User: The target is a bacterial R3H domain-containing protein.

Target sequence: MDIEDSLEEVLKTLLKHLEFPFSKIAITEEEKDNFDINIKCDNPSMLIGYHGENIQALQHLLKVIIWKQCENEKFNILLDIDDYRKRQEENVINLTARKVEMARKTGRKQILPPMSPYFRRKIHLYCMGAGFDDIETSSEGEDDRRHVVIKLK

Starting minibinder: SEEEEEERRRRKLRRVSAFLRLLYARLKEIKKELRRELEEEGGDGEDSEEKKEMLGEIEEVMAFVARLIRHYRRRIAEAEQ

Here is the predicted structure of the unmutated complex.
């Protein structure tokens, strides 16, 4: 049994036992022995976990099981859930839009929750777009407390 | 109803908890097997570096599963009150 077929079978079995509903698993191998795996589901948050902790652990678990089944063959996997990054990005942008409106209404700076560098960059780029000539953003705080501040110019 | 929905939730918690415990046991057996193989080879086997890397990954997954087991144990206890 090749690695791709084993990956699909094992992942389906794991998700079934965790009682996590999914609609589709897509596996692609763009480079030899490097598999991109995407899970389609309606409610990915449980599977992704806090800061992606659960999906990373699931990825490691899948690798361990397949490595053992396939007699220690060398391979790499990248496990993802298609809507996770999209949904989180949408949530961050929606929050940002609400904070921009509040800054405009009140004249007071708005402080967003601490976020990863990835999401903080998305906020900065969003506020650099058209219609935000009146808006200035900055990142403040250290490490896990680092966050974006939105204010009027 | 609320009673039927909560009972369904409790059954799910117990099924997932049981699976997690079986998973932990399986990972522990794989860990033991890898350690044995590394000891028999004296650390110089053809695949010893890959086995050492995999052993580290197994330990990380086991730690995560143990945290989930503790989490589900608490949720089951709370649901039984």
């Amino acid at each position: 049994m090749d690695i791709e077929d084993s990956l699909e079978e094992v992942l389906k079995t794991l998700l079934k036992h965790l009682e996590f509903p999914f609609s589709k698993i897509a596996i692609t191998e763009e480079e030899k022995d490097n598999f991109d795996i995407n899970i389609k589901c309606d409610n990915p948050s449980m599977l992704i976990g806090y800061h992606g902790e659960n999906i990373q652990a699931l990825q490691h678990l899948l690798k361990v099981i397949i490595w053992k089944q396939c007699e220690n063959e060398k391979f790499n996997i990248l496990l993802d859930i298609d809507d996770y990054r999209k949904r989180q990005e949408e949530n961050v942008i929606n929050l940002t839009a609400r904070k921009v409106e509040m800054a405009r209404k009140t004249g007071r700076k708005q402080i967003l929750p601490p976020m990863s560098p990835y999401f903080r960059r998305k906020i900065h780029l969003y506020c650099m777009g058209a219609g935000f000539d009146d808006i200035e953003t900055s990142s403040e705080g250290e490490d896990d407390r680092r966050h974006v501040v939105i204010k009027l110019k | 109803s609320e009673e039927e929905e909560e009972e369904r939730r409790r059954r799910k918690l117990r099924r997932v908890s049981a699976f997690l415990r079986l998973l932990y046991a399986r990972l522990k057996e794989i860990k033991k097997e890898l350690r044995r193989e590394l000891e028999e080879e004296g650390g110089d086997g053809e695949d010893s570096e890959e086995k050492k890397e995999m052993l580290g990954e197994i330990e990380e997954v086991m730690a995560f599963v143990a945290r989930l087991i503790r989490h589900y144990r608490r949720r089951i206890a709370e649901a039984e009150q």

All structures and effects discussed here are predictions, and real binding may differ.

The binder's Met54 rests against the target's Lys63, Val64 and Trp67. What does Met54Leu do?

Model: Predicted affinity falls. Leu54 reaches only Trp67, and the binder's Glu50 and Lys51 lose their contacts with that tryptophan. The longer, unbranched methionine probably fits better along this target helix, so it stays.

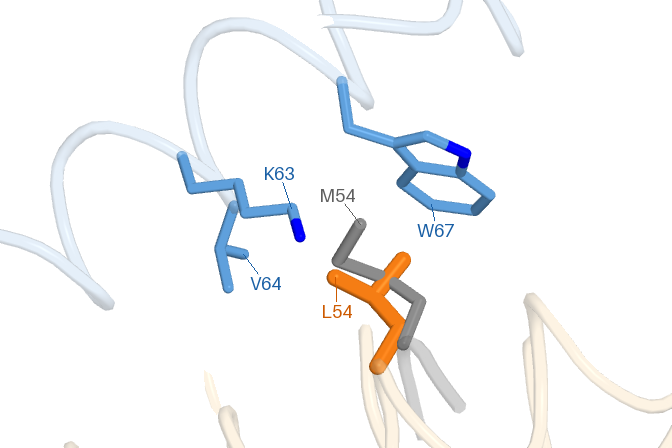
Met54Leu is shown with the old side chain gray, the new one orange, and the target's Lys63, Val64 and Trp67 blue. Dashes in these pictures mark polar contacts in a single prediction; the description keeps to bonds found in a majority of the models.

User: The binder's Glu57 forms a salt bridge with the target's Lys63. What about Glu57Met?

Model: Predicted affinity rises, making this the best design so far. Met57 lies against the target's His60 and Lys63, and covering them may be worth more than an exposed charge pair.

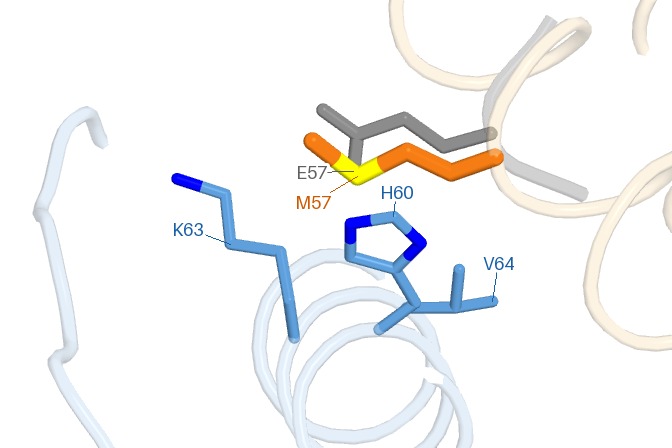
Glu57Met is shown with the target's His60, Lys63 and Val64.

User: And Glu33Asp, in the binder's first helix, where glutamate pairs with the target's Lys68?

Model: Predicted affinity is about the same, and Glu33 is retained. The shorter aspartate makes no lasting contact with the target, which suggests this salt bridge contributes little.

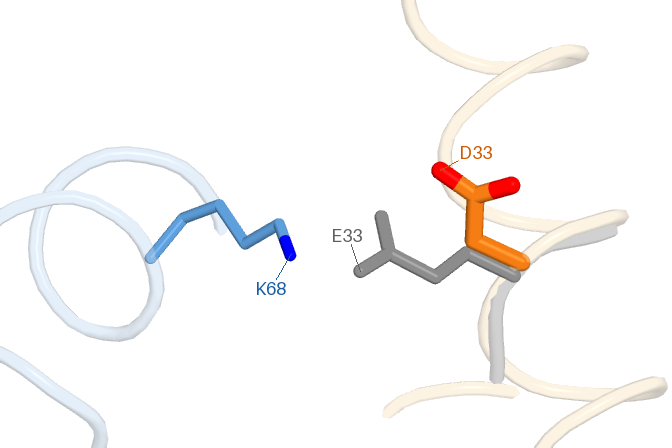
Glu33Asp appears beside the target's Lys68.

User: The binder's Leu20 only grazes the target's Leu18. How does Leu20Pro fare?

Model: This variant is far less likely to bind, by the model, and is dropped. It cannot be placed reliably on the target. Proline lacks the backbone hydrogen that helical bonding needs, so it probably disrupts the first helix.

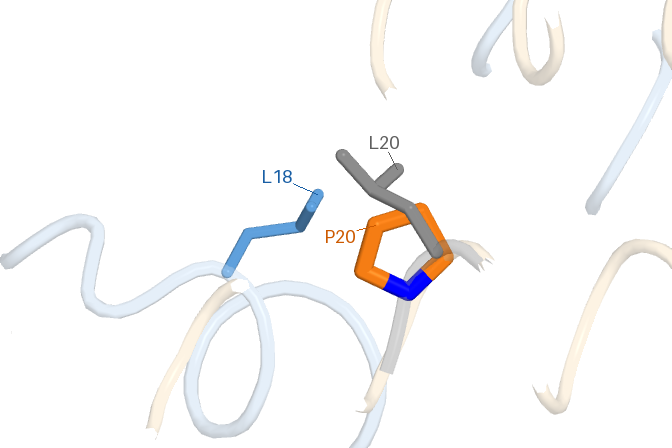
Leu20Pro is overlaid on the earlier design's pose, near the target's Leu18.

User: What happens with Val16Lys, where the binder's valine touches the target's Leu18 and Glu19?

Model: Predicted affinity is lower, so valine stays. Lys16 still touches Glu19, but forms no salt bridge and loses Leu18. A compact nonpolar side chain seems to suit that leucine better.

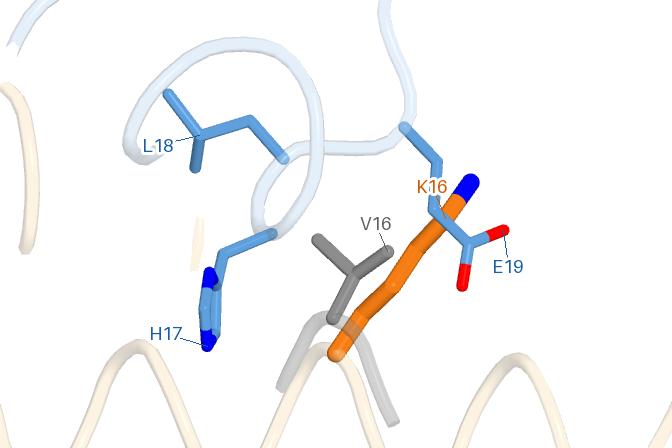
Val16Lys is drawn with the target's His17, Leu18 and Glu19.

User: The binder's Phe19 sits against the target's His17 and Leu18. What does Phe19Tyr change?

Model: The variant is about as likely to bind, by the model, and is not adopted. Tyr19 keeps those contacts and adds the target's Leu14, while the binder's Lys51 leaves the target's Trp67. The site appears to tolerate a hydroxyl on the ring.

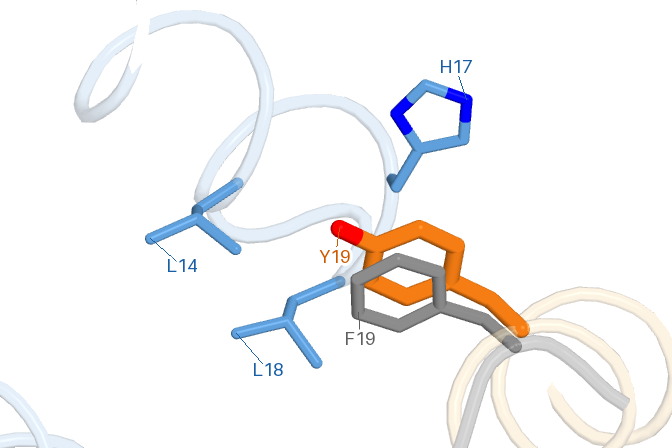
The target's Leu14, His17 and Leu18 are shown around Phe19Tyr.

User: What about Leu23Lys, where the binder's leucine meets the target's Leu61?

Model: Predicted affinity falls sharply, and leucine is kept. Lys23 loses Leu61 and only brushes the target's Leu14, which the binder's Phe19 now contacts. Putting a charge into a hydrophobic patch is the likely cost.

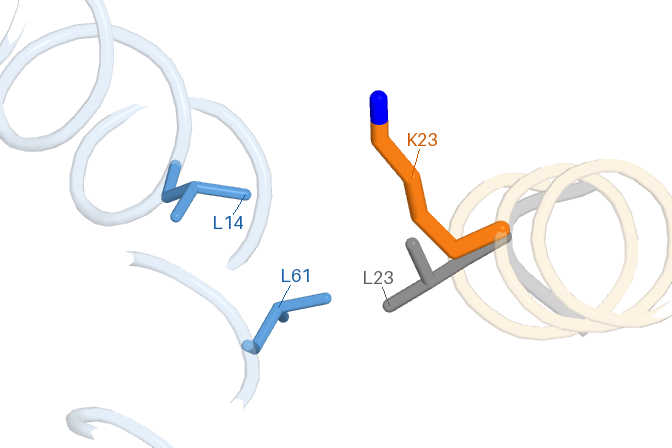
Leu23Lys appears with the target's Leu14 and Leu61.

User: In the binder's second helix, Ile58 contacts the target's Val64. How does Ile58Ala compare?

Model: Predicted affinity is higher, and the replacement joins Met57 in the best design so far. Ala58 hardly reaches Val64, but the binder's Ile30 now does, and its Phe19 gains the target's Leu14. Less bulk may let the first helix settle closer.

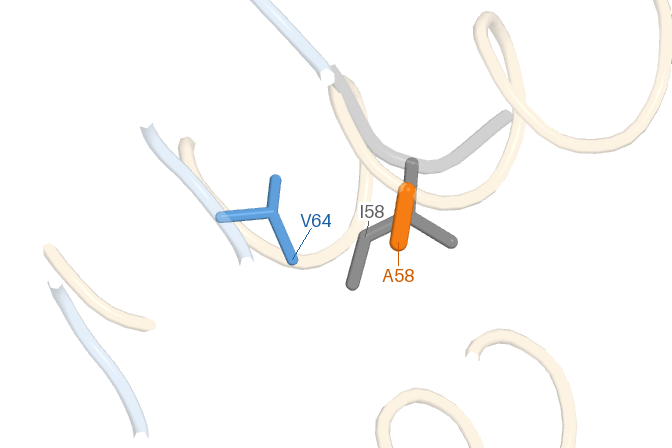
Ile58Ala is drawn beside the target's Val64.

User: The binder's Glu37 makes a salt bridge with the target's Lys68. What follows from Glu37Arg?

Model: Binding is less likely, by the model, so glutamate remains. Arg37 hydrogen-bonds to the target's Asn72 but brings a positive charge near Lys68. The binder's Glu33 also loses its bridge to Lys68, and its Lys51 leaves the target's Trp67. Repulsion plausibly outweighs the new bond.

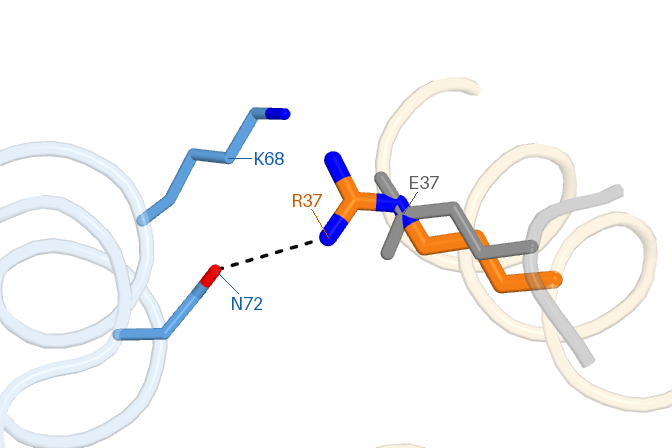
Glu37Arg is shown with the target's Lys68 and Asn72.

User: And Arg15Tyr, where the binder's arginine pairs with the target's Glu19?

Model: Predicted affinity falls, and arginine stays. Tyr15 instead touches and hydrogen-bonds to the target's His17, while the binder's Lys51 loses the target's Trp67. The new contact apparently cannot make up for the salt bridge to that loop glutamate.

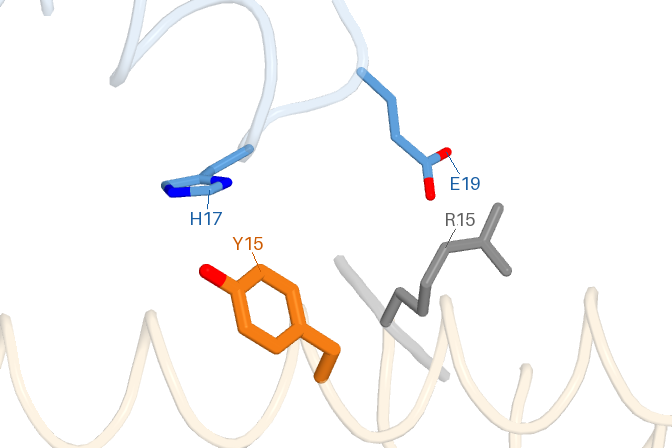
Arg15Tyr appears with the target's His17 and Glu19.

User: The binder's Phe19 now spans the target's Leu14, His17 and Leu18. What does Phe19Met do?

Model: Predicted affinity is much lower, so the variant is set aside. Met19 keeps only His17, although the binder's Lys12 gains a salt bridge with the target's Glu19. Covering the leucines probably takes a broad ring.

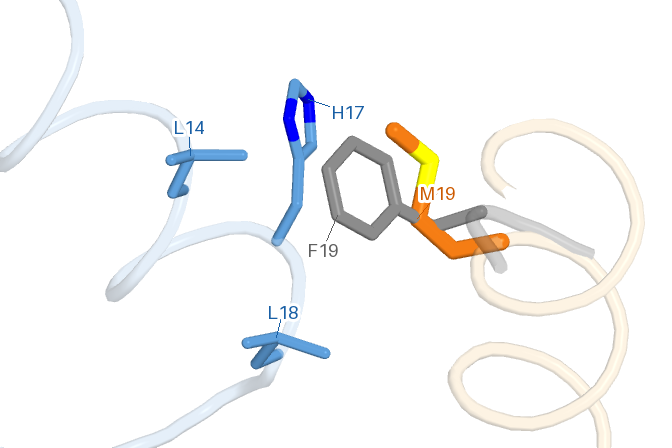
Phe19Met is drawn with the target's Leu14, His17 and Leu18.

User: The binder's Glu60 hydrogen-bonds to the target's His60. What about Glu60Asp?

Model: There is little change in predicted affinity, and Glu60 is kept. The shorter Asp60 scarcely reaches the histidine, so that hydrogen bond seems dispensable.

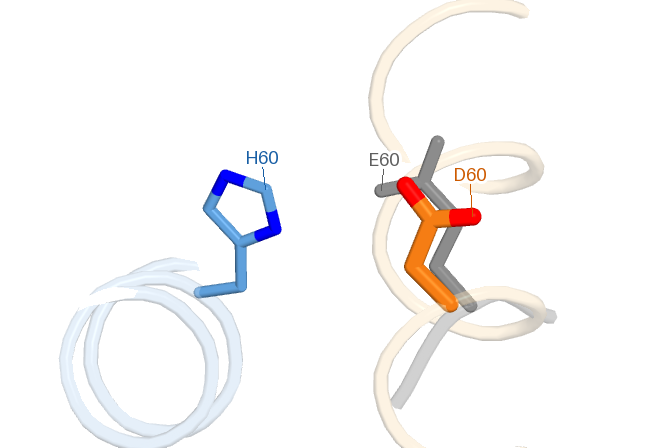
Glu60Asp is shown beside the target's His60.

User: How does Phe64Trp fare, where the binder's phenylalanine lies against the target's Asn54 and Ala57?

Model: By the model, this variant is more likely to bind, and it becomes the best design so far. Trp64 keeps those contacts and adds a hydrogen bond to Asn54. Its ring has an NH donor that phenylalanine lacks, which may explain the gain.

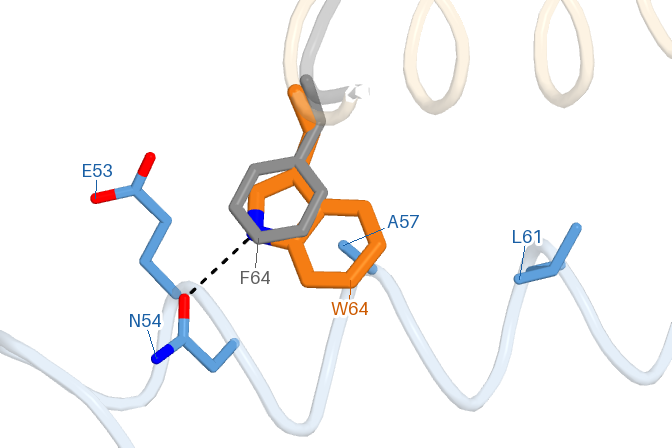
Phe64Trp appears with the target's Glu53, Asn54, Ala57 and Leu61.

User: The binder's Leu20 now rests on the target's Leu18. What happens with Leu20Lys?

Model: Predicted affinity falls, so leucine remains. Lys20 still touches Leu18, but the binder's Val16 no longer does. The charge may unsettle this nonpolar cluster.

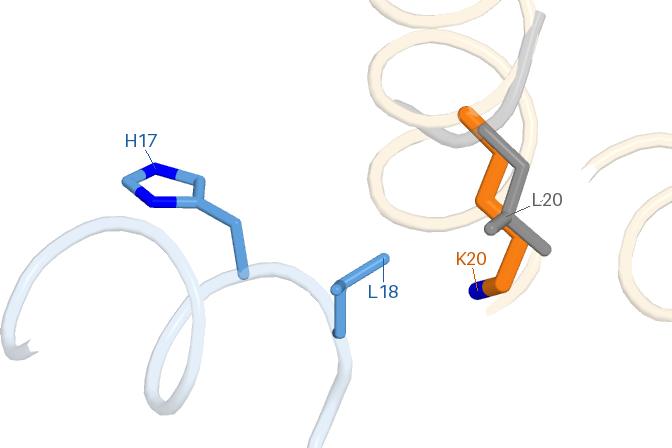
Leu20Lys is drawn near the target's His17 and Leu18.

User: With Trp64 in place, the binder's Phe19 still covers the target's Leu14, His17 and Leu18. What does Phe19Met do here?

Model: Predicted affinity is lower again, though less drastically, and phenylalanine stays. Met19 once more holds only His17, supporting the idea that the leucines need a ring.

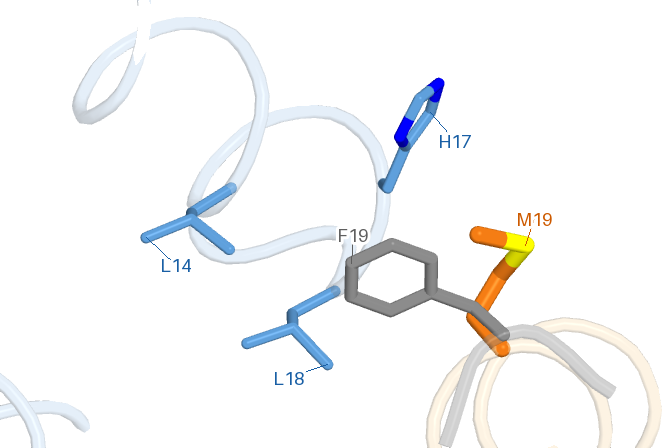
The target's Leu14, His17 and Leu18 are drawn around Phe19Met.

User: And Lys51Tyr, where the binder's lysine leans on the target's Trp67?

Model: Predicted affinity holds roughly steady, and the replacement is not carried forward. Tyr51 also touches Trp67, while the binder's Glu50 loses the target's Lys74. A ring seems to offer no net advantage here.

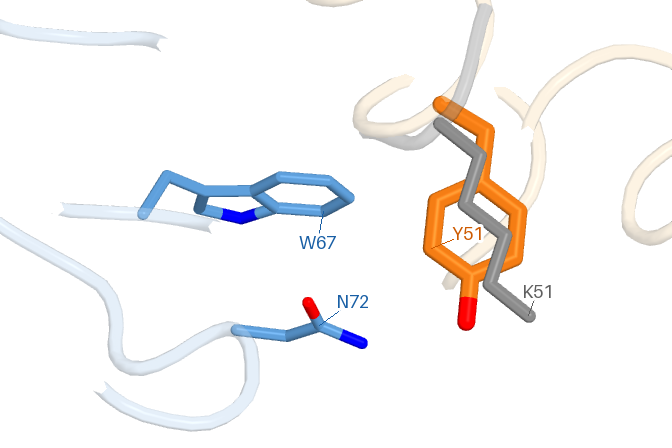
Lys51Tyr is shown with the target's Trp67 and Asn72.

User: What about Phe19Asp, at the binder ring that meets the target's Leu14, His17 and Leu18?

Model: The variant is less likely to bind, by the model, and is dropped. Asp19 touches and hydrogen-bonds to His17 but loses the leucines. As with methionine, the missing aromatic surface is the probable cause.

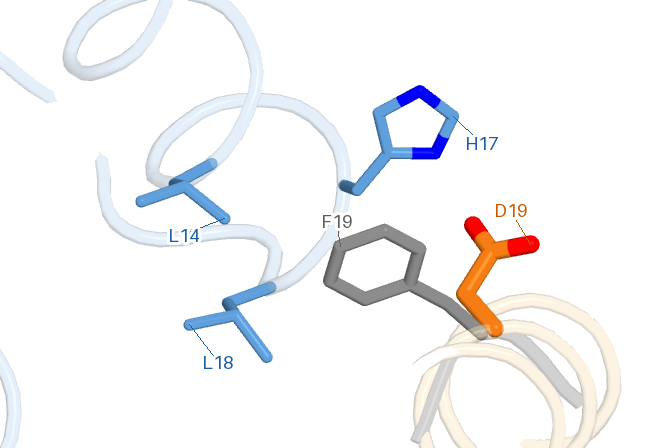
Phe19Asp appears with the target's Leu14, His17 and Leu18.

User: The binder's Glu50 touches the target's Trp67 and Lys74, hydrogen-bonding to the tryptophan. How does Glu50Tyr compare?

Model: Predicted affinity is essentially unchanged, so glutamate stays. Tyr50 keeps the contacts without the hydrogen bond, and the binder's Asp47 gains a salt bridge with Lys74. These changes may offset each other.

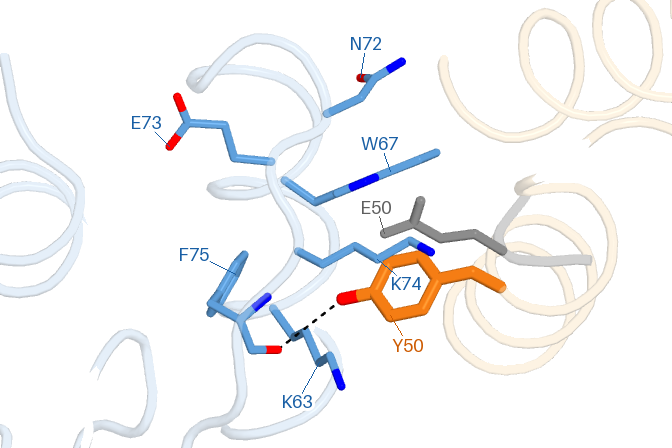
Glu50Tyr is drawn with target residues including Trp67 and Lys74.

User: Which design is best overall?

Model: The one carrying Glu57Met, Ile58Ala and Phe64Trp, whose predicted affinity is far higher than the starting design's. Its interface is modelled with confidence.

Final sequence: SEEEEEERRRRKLRRVSAFLRLLYARLKEIKKELRRELEEEGGDGEDSEEKKEMLGMAEEVMAWVARLIRHYRRRIAEAEQ

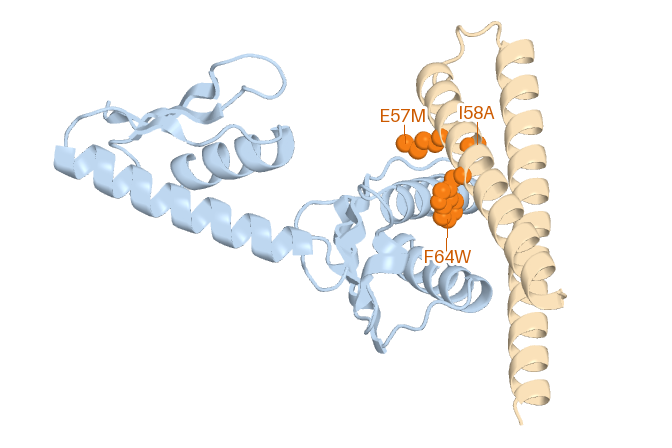
The whole complex shows the target in pale blue and the binder in pale orange, with Glu57Met, Ile58Ala and Phe64Trp as orange spheres.

User: What does this target want from a binder?

Model: The predictions favor a largely nonpolar face. On the binder's first helix, that means an aromatic ring at 19 over the target's Leu14, His17 and Leu18, and hydrophobic side chains at 16, 20 and 23 against its Leu18 and Leu61.

On the second helix, they favor methionines at 54 and 57 along the target's His60, Lys63 and Trp67, a small residue at 58 near its Val64, and tryptophan at 64 to hydrogen-bond with its Asn54.

Among the binder's charges, they favor Arg15 opposite the target's Glu19 and Glu37 near its Lys68, while binder positions 33, 50, 51 and 60 tolerate the replacements tried. They argue against proline within the first helix, charges in the hydrophobic patch, losing the ring at binder position 19, and a positive charge beside the target's Lys68.